# Fitting a nanobody to a bacterial YopX family protein

This site on a bacterial YopX family protein posed a problem of mixed chemistry. Aromatic and aliphatic side chains, which favor burial, lay beside acidic groups and exposed backbone, which need water or a polar partner. A binder had to accommodate both.

Target sequence: MRKIIFRAKKTADKEWVLGGYVQAIQTDKETGFNKDTHFVMENNGLANEVDPETVCQYTGLTDKNGRKIFEGDICDFSVFDYNGSDTKYKGVVVYTGSRFMLWKSEKSEYYGSDGGFDLDWVVGQDDEFEIIGNIFYNPELIGD

Starting nanobody sequence: EVQLVESGGGLVQAGGSLRLSCVASGITRPPLLMAWYRQPPGNERDWVATIIGGATVYADSVKGRFTVSRDNAKNTLYLQMNSLEPEDTATYYCWDSYRGIWGQGTLVTVSS

In silico complex, binder last:
Amino acid sequence: MRKIIFRAKKTADKEWVLGGYVQAIQTDKETGFNKDTHFVMENNGLANEVDPETVCQYTGLTDKNGRKIFEGDICDFSVFDYNGSDTKYKGVVVYTGSRFMLWKSEKSEYYGSDGGFDLDWVVGQDDEFEIIGNIFYNPELIGD
Amino acid sequence: EVQLVESGGGLVQAGGSLRLSCVASGITRPPLLMAWYRQPPGNERDWVATIIGGATVYADSVKGRFTVSRDNAKNTLYLQMNSLEPEDTATYYCWDSYRGIWGQGTLVTVSS
Repeated sequence: MRKIIFRAKKTADKEWVLGGYVQAIQTDKETGFNKDTHFVMENNGLANEVDPETVCQYTGLTDKNGRKIFEGDICDFSVFDYNGSDTKYKGVVVYTGSRFMLWKSEKSEYYGSDGGFDLDWVVGQDDEFEIIGNIFYNPELIGD
Repeated sequence: EVQLVESGGGLVQAGGSLRLSCVASGITRPPLLMAWYRQPPGNERDWVATIIGGATVYADSVKGRFTVSRDNAKNTLYLQMNSLEPEDTATYYCWDSYRGIWGQGTLVTVSS
């Protein structure tokens, strides 16, 4: 069973935190507006409010160096064809609500127009799969 | 459940501007990645722009002319299109990585 771990950036000091993720939805009785608040709970019990755009889930998979692969990681990988020849890619790990995918920044030639490969499948066939950064520290790796 | 609704398309003269919107409903947290694609008449769907974790990436054909942005308070993705050219004519689609879903599209026609 995959260990459930999240990382996210704290709103208070913009530092990263690892732990369990909790979303709290509360309705303000005076205004009727819903308030979404997002937290990451550390092992010591400290709940940290986090920026929801930065919430990244552990995929349960590791790269060639044993590093845990998270949503938002930028990875180098190969896809091997029937003949054993490979095509090299750089992609970003994203969660689709049902599975993890590797998204490429350009049009997808493999799975039509959605631009991605199944992460579990790629890691299973590429022994050299490697995390090279993430979208928060290394945005230049996915843009020009 | 989750729906994406694009709007803001229309007929515009070359050199003009349009702002497209995509409103997402039924989501519980902002998806890490949202994107704009377009399908020119009679052609395959092409990638236009992506916003992911605050970073933006553009296809070469639109770089410098289009700007993608999002407003998480409104669950809305935007595409500001400037200096429009006839080759920008297409149906524009919003895509959300969270469920791998597409909107219904909004037609942009750029006349010379």

Residues are numbered sequentially along each chain, without an antibody numbering scheme. All structures and binding outcomes here were computed, and experiments might show something different.

At the start, the binder's CDR1 loop met target Tyr21, Gln23, Pro52 and Glu71. Binder Leu33 and CDR2 covered a hydrophobic patch including target Val92, Val94, Trp103 and Ile135, while CDR3 ran along target Val94 to Gly97. Each trial modified the running best, initially this design.

## Trial 1: Trp95→Ser, Tyr98→Asn and Gly100→Asp

These three CDR3 mutations had a joint predicted consequence: binding worsened. Binder Trp95 had rested against target Asp114, Tyr98 against target Tyr95, and Gly100 had only grazed target Thr96. The variant could not be placed reliably on the target. Losing two aromatic surfaces was a plausible cause, but no mutation could be blamed individually, and the starting design was kept.

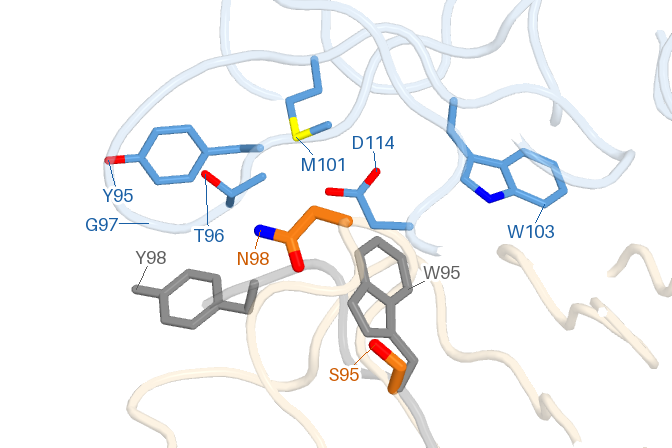
Tyr98→Asn and Trp95→Ser overlaid on the earlier pose near target Tyr95, Trp103 and Asp114, with old side chains gray, new ones orange and target residues blue. These views use one predicted model apiece and draw its polar contacts as dashes; only those that persist from model to model count as bonds in the text.

## Trial 2: Tyr98→Arg

With Tyr98→Arg, the binder was predicted to hold the target more tightly. The CDR3 tyrosine had lain against target Tyr95 and made a backbone hydrogen bond with Gly97. Arginine instead formed a salt bridge with target Glu71 and a hydrogen bond to the Val55 backbone. Its long, positive side chain apparently suited this acidic spot, and the variant became the running best.

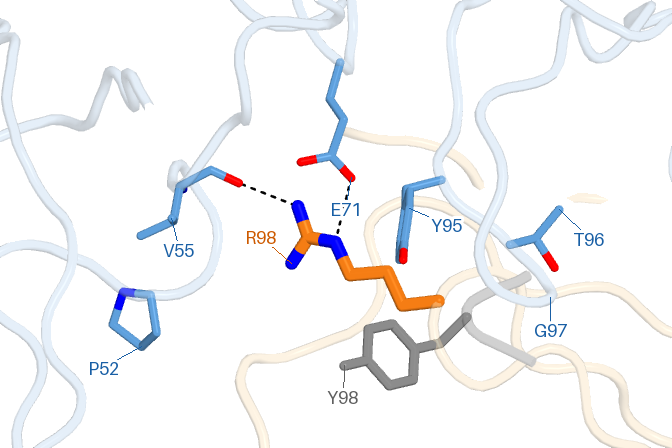
Tyr98→Arg with target Val55, Glu71, Tyr95 and Gly97.

## Trial 3: Pro30→Arg

The Pro30→Arg variant was a worse predicted binder than the running best. In CDR1, proline had touched target Pro52 and Glu53. Arginine formed a salt bridge with Glu53 but left Pro52, and neighboring binder Arg29 lost its packing against target Tyr21 and Val55. Proline restricts the backbone, so it may have been holding the loop in a useful shape. It was retained.

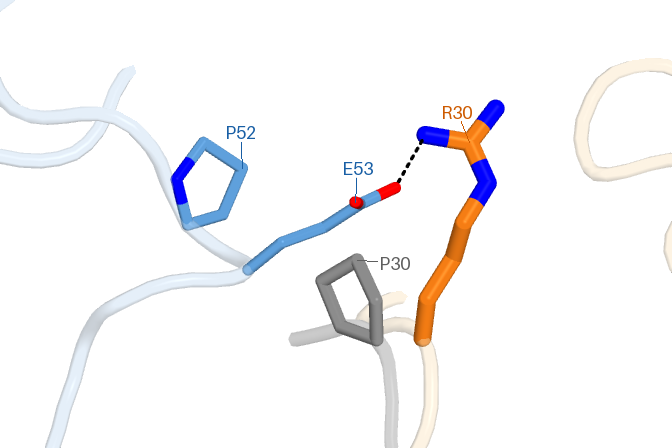
Pro30→Arg with target Pro52 and Glu53.

## Trial 4: Val57→Ile

Val57→Ile left predicted binding about level with the running best. This CDR2 valine had only brushed target Ile142 and Gly143, whereas isoleucine, one carbon larger, settled against Trp103 and Ile142. There seemed to be room for the extra bulk but little reward for it, so valine stayed.

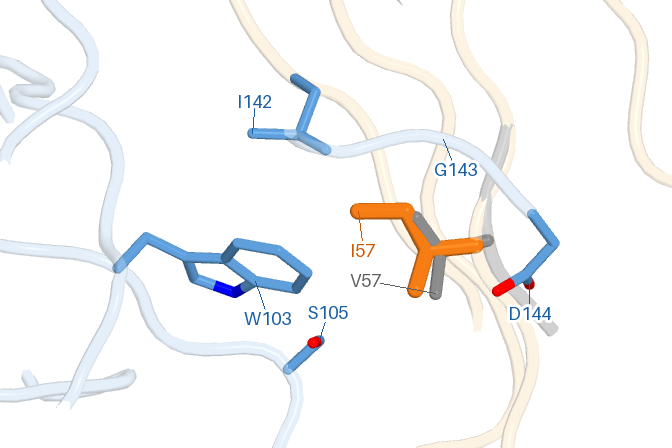
Val57→Ile with target Trp103, Ile142 and Gly143.

## Trial 5: Leu33→Trp

For Leu33→Trp, the predicted consequence was much weaker binding. The CDR1 leucine had sat against target Val94 and Trp103, and with tryptophan no dependable binding arrangement emerged. Both side chains are hydrophobic, so the likelier problem was fitting a broad, rigid indole into space suited to leucine. The mutation was dropped.

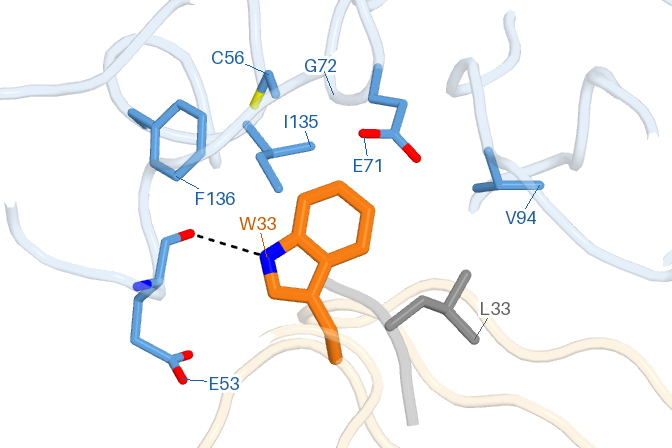
Leu33→Trp with target Glu71, Val94, Ile135 and Phe136.

## Trial 6: Tyr58→Arg

With Tyr58→Arg in CDR2, the modelled binder gripped the target more tightly. Tyrosine had scarcely reached target Lys107. Arginine engaged Asp144, the last residue of the target chain, through a salt bridge and a hydrogen bond from its own backbone. Binder Val57 also gained contact with target Trp103, although binder Arg29 lost its salt bridge to Glu71. Pairing a little-used position with an acidic partner probably outweighed such losses, and Arg58 was carried forward.

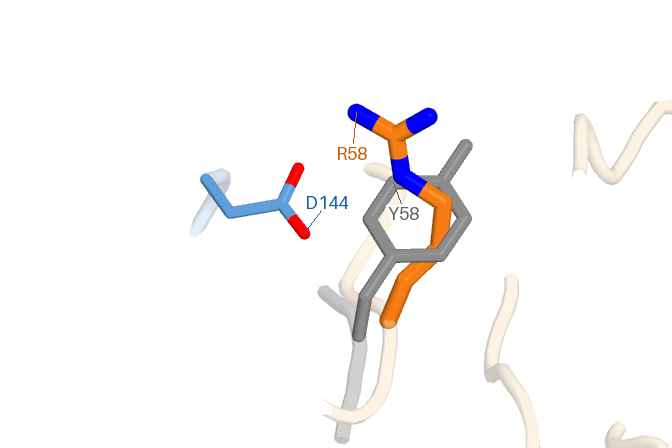
Tyr58→Arg with target Asp144.

## Trial 7: Arg29→Gly

The Arg29→Gly variant was expected to be a poorer binder than the running best. Even without its salt bridge, this CDR1 arginine had leaned on target Tyr21 and Val55 and hydrogen-bonded to the Val55 backbone. Glycine made no lasting contact, and binder Ile52 lost touch with target Trp103. Arginine evidently offered reach and surface as well as charge, and it was kept.

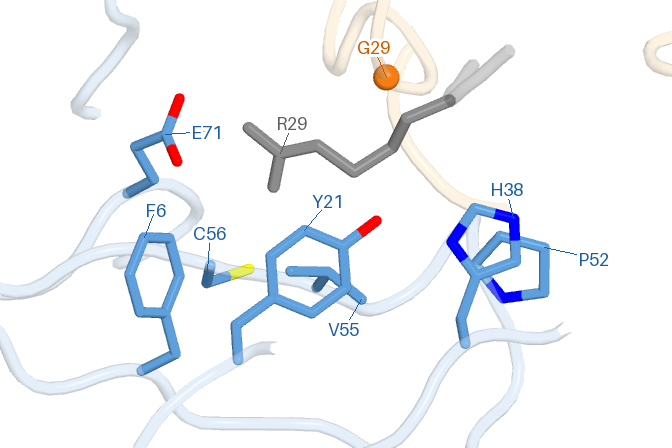
Arg29→Gly with target Tyr21, Val55 and Glu71.

## Trial 8: Arg98→Tyr

Under the reversion Arg98→Tyr, computed binding held roughly steady. Position 98 gave up its salt bridge with target Glu71, returned to Tyr95 and kept its backbone hydrogen bond with Gly97. Meanwhile, binder Arg29 recovered its bridge to Glu71. That handover may explain why arginine's earlier advantage did not reappear: a residue's value can depend on the rest of the interface. The running best kept Arg98.

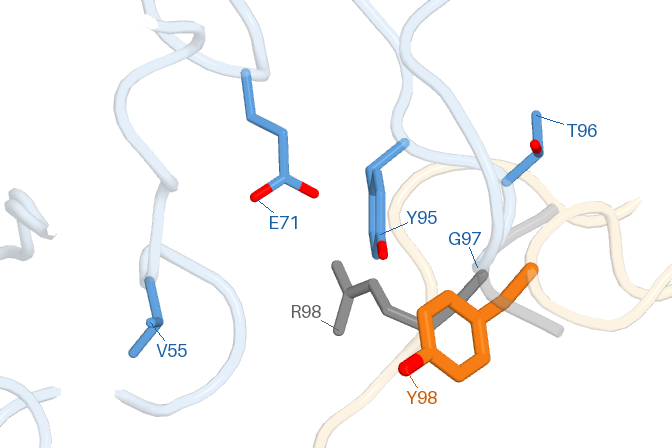
Arg98→Tyr with target Glu71, Tyr95 and Gly97.

## Trial 9: Gly54→Pro, Arg98→Tyr and Gly100→Asp

Taken together, these mutations improved predicted binding. In CDR2, Gly54 had hardly met target Ile135 and Pro139, while proline nestled against both and against Phe136. In CDR3, Asp100 hydrogen-bonded to target Ser113, where glycine had only skimmed Thr96. Tyr98 again lay against target Tyr95, with binder Arg29 taking over Glu71. Binder framework residue Arg45 also gained a backbone hydrogen bond to target Tyr111.

Because the reversion alone had been about neutral, the benefit probably involved Pro54, Asp100 or both, but their shares could not be separated. All three mutations entered the running best.

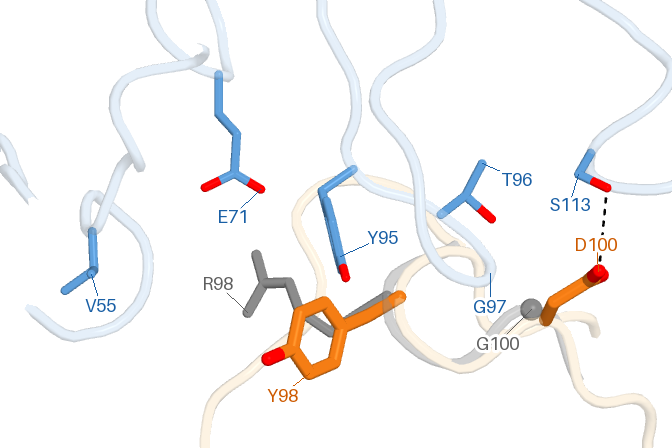
Arg98→Tyr and Gly100→Asp with target Glu71, Tyr95, Thr96 and Ser113.

## Trial 10: Pro54→Phe

With Pro54→Phe, the binder was predicted to hold the target far more loosely. Proline's contacts with target Ile135, Phe136 and Pro139 vanished, and phenylalanine found no stable replacement. The more distant hydrogen bonds to target Tyr111 and Ser113 were lost too. Since glycine and proline had both been accommodated, this position seemed to need a compact residue. Proline remained.

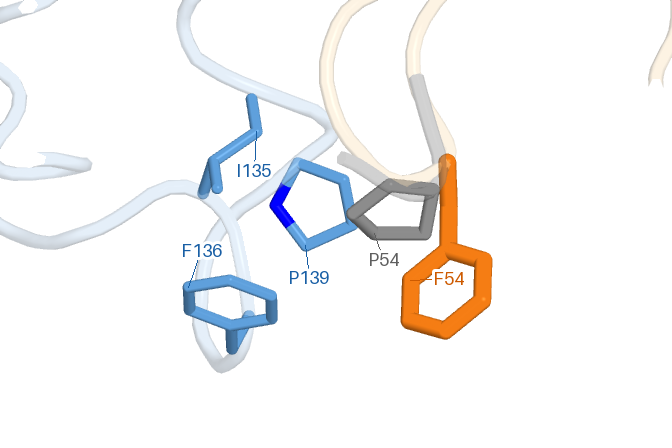
Pro54→Phe with target Ile135, Phe136 and Pro139.

## Trial 11: Leu32→His

The Leu32→His variant was about as good a predicted binder as the running best. The CDR1 leucine had touched target Phe136. Histidine kept that contact, added Cys56, Glu71 and Ile135, and hydrogen-bonded to the backbone of Glu53 and Val55. However, binder Pro54 and Ala55 both lost target Ile135. Those losses, or the cost of burying a polar ring, may have cancelled the gains. Leucine was retained.

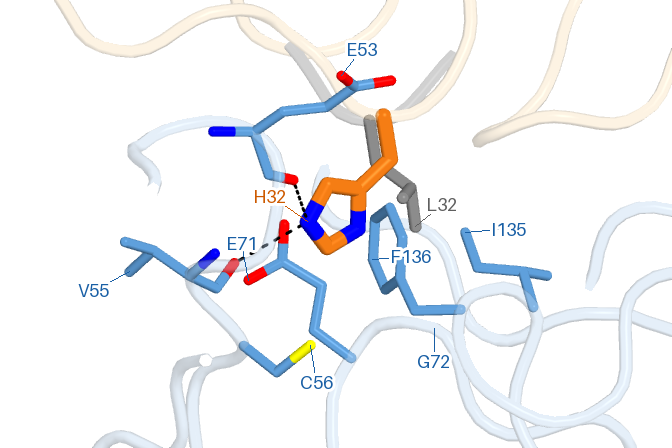
Leu32→His with target Glu53, Val55, Glu71, Ile135 and Phe136.

## Trial 12: Ser97→Asp

Ser97→Asp made predicted binding deteriorate sharply. The backbone of this CDR3 serine had hydrogen-bonded to target Thr96, whereas aspartate made only glancing contact along Val94 to Gly97. A carboxylate is costly to strip of water, and this stretch offered no positive partner, which may have pushed the loop away. Serine stayed.

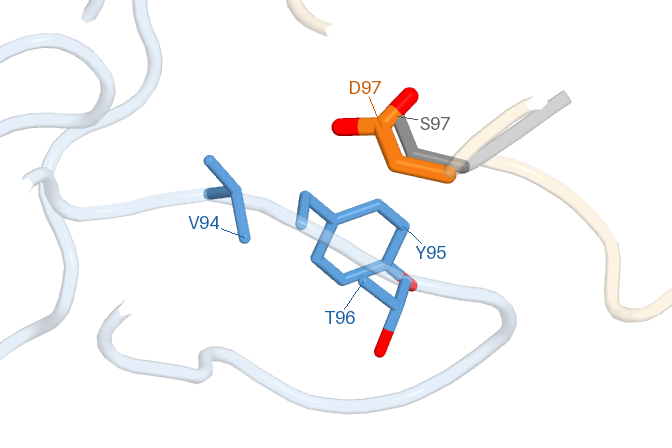
Ser97→Asp with target Val94, Tyr95 and Thr96.

## Trial 13: Ala55→Leu

The modelled consequence of Ala55→Leu was a large loss of binding. The methyl group of this CDR2 alanine had fitted against target Ile135 and Pro139, and the leucine variant had no credible placement on the target. As at position 54, a larger hydrophobic residue probably crowded a close fit. Alanine was kept.

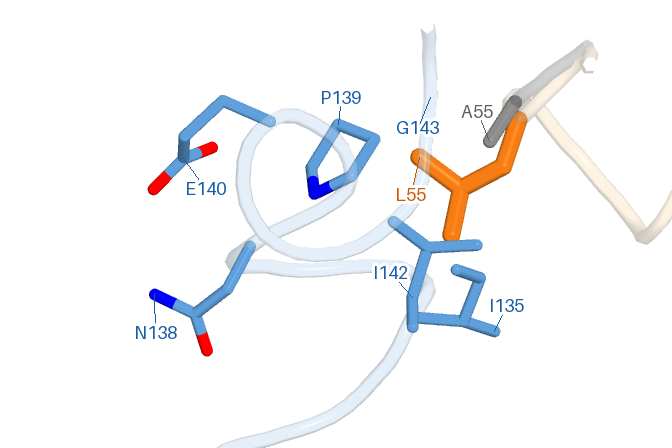
Ala55→Leu overlaid on the earlier pose near target Ile135, Pro139 and Ile142.

## Trial 14: Val57→Gly

With Val57→Gly, the binder's expected hold on the target was far looser. By this stage valine lay against target Trp103 and Ile142; glycine left both and only brushed Asp144. Binder Tyr37 and Arg45 also lost contacts with target Tyr111. Given the earlier tolerance of isoleucine, the position appeared to need a branched hydrophobic side chain, for packing or to steady CDR2. Valine remained.

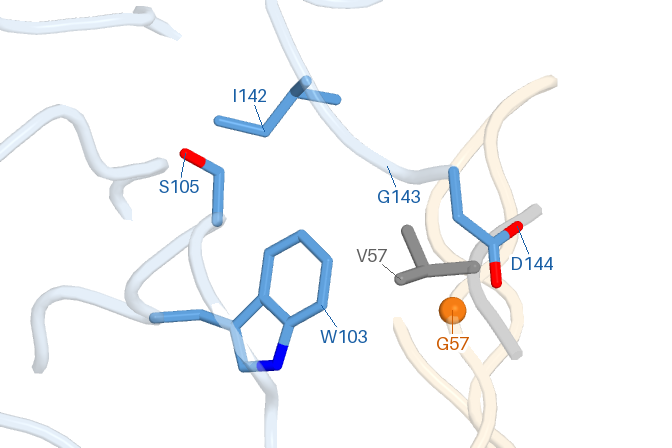
Val57→Gly with target Trp103, Ile142 and Asp144.

## Trial 15: Arg29→Lys, Leu32→Phe and Ile52→Thr

This variant was a much worse predicted binder than the running best. Binder Arg29 had engaged target Val55 and Glu71, Leu32 had met Phe136, and Ile52 in CDR2 had contacted Val92, Trp103 and Ile135. No trustworthy complex emerged afterwards. Lysine shortened the charged side chain, phenylalanine added bulk and threonine brought polarity to a hydrophobic patch. Any of these could have mattered, and none was adopted.

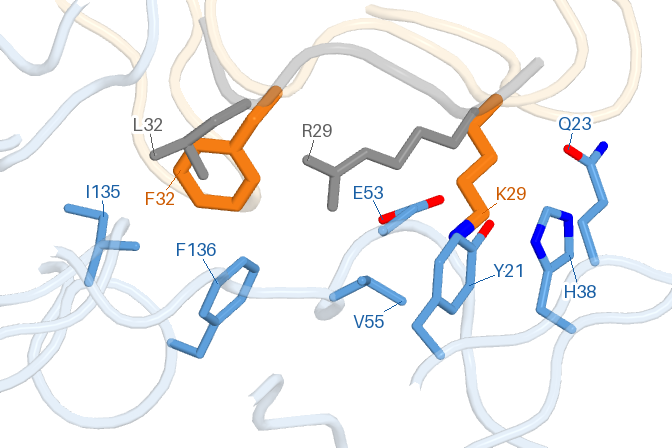
Arg29→Lys and Leu32→Phe overlaid on the earlier pose near target Tyr21, Val55, Ile135 and Phe136.

## Trial 16: Arg29→Ser, Pro30→Phe and Leu33→Tyr

With these CDR1 mutations, computed binding fell far below the running best. The original residues had reached target Val55 and Glu71 (Arg29), Pro52 (Pro30), and Val94 and Trp103 (Leu33). The variant could not be positioned with any certainty. Each position had already responded poorly to a different single mutation, so the result was consistent with earlier trials without singling out a cause. The set was discarded.

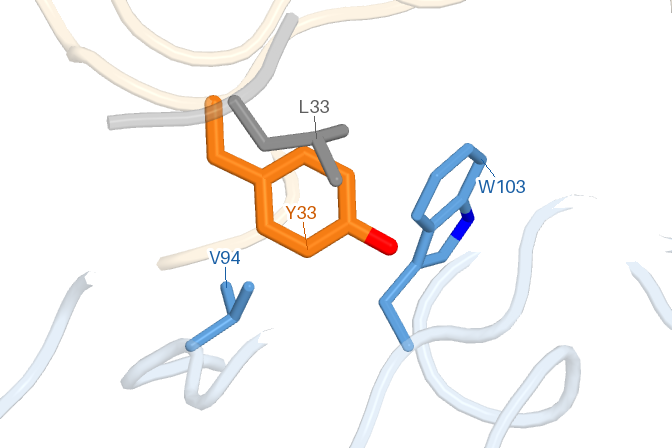
Leu33→Tyr overlaid on the earlier pose near target Val94 and Trp103.

## The resulting design

The overall best came from trial 9. It differed from the start by Gly54→Pro, Tyr58→Arg and Gly100→Asp, with position 98 back at tyrosine. It was predicted to bind far better than the starting nanobody, and its interface was modelled with confidence.

Final sequence: EVQLVESGGGLVQAGGSLRLSCVASGITRPPLLMAWYRQPPGNERDWVATIIGPATVRADSVKGRFTVSRDNAKNTLYLQMNSLEPEDTATYYCWDSYRDIWGQGTLVTVSS

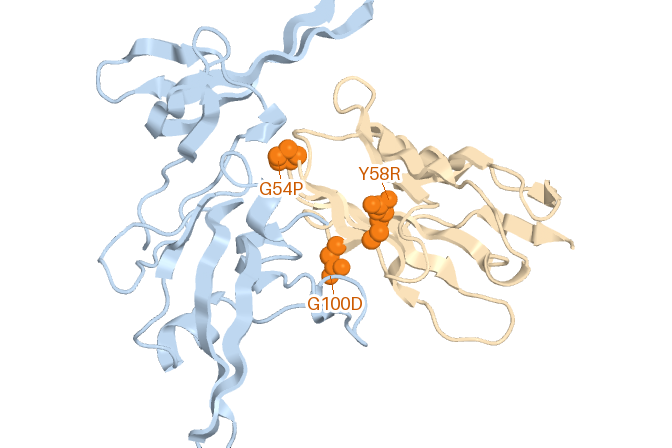
The final complex, with the target pale blue, the binder pale orange and side chains that differ from the start as orange spheres.

## What this target wanted from a binder

The predictions favored closely fitted aliphatic side chains over the target's hydrophobic patch. Binder Leu33, Ile52 and valine or isoleucine at 57 surrounded target Trp103, while compact Pro54 and Ala55 met Ile135 and Pro139.

Around that patch, they favored Arg58 for target Asp144, Arg29 for Val55 and Glu71, and Pro30 beside Pro52. CDR3 did well with small, uncharged Ser97 at target Thr96. Asp100 reached target Ser113, though its separate value was unknown. There was latitude at binder position 98 (tyrosine or arginine) and 32 (leucine or histidine).

The predictions disfavored bulky replacements at binder positions 33, 54 and 55, glycine at 29 or 57, arginine at 30 and aspartate at 97. New contacts did not guarantee better predicted binding, particularly when neighboring residues lost theirs.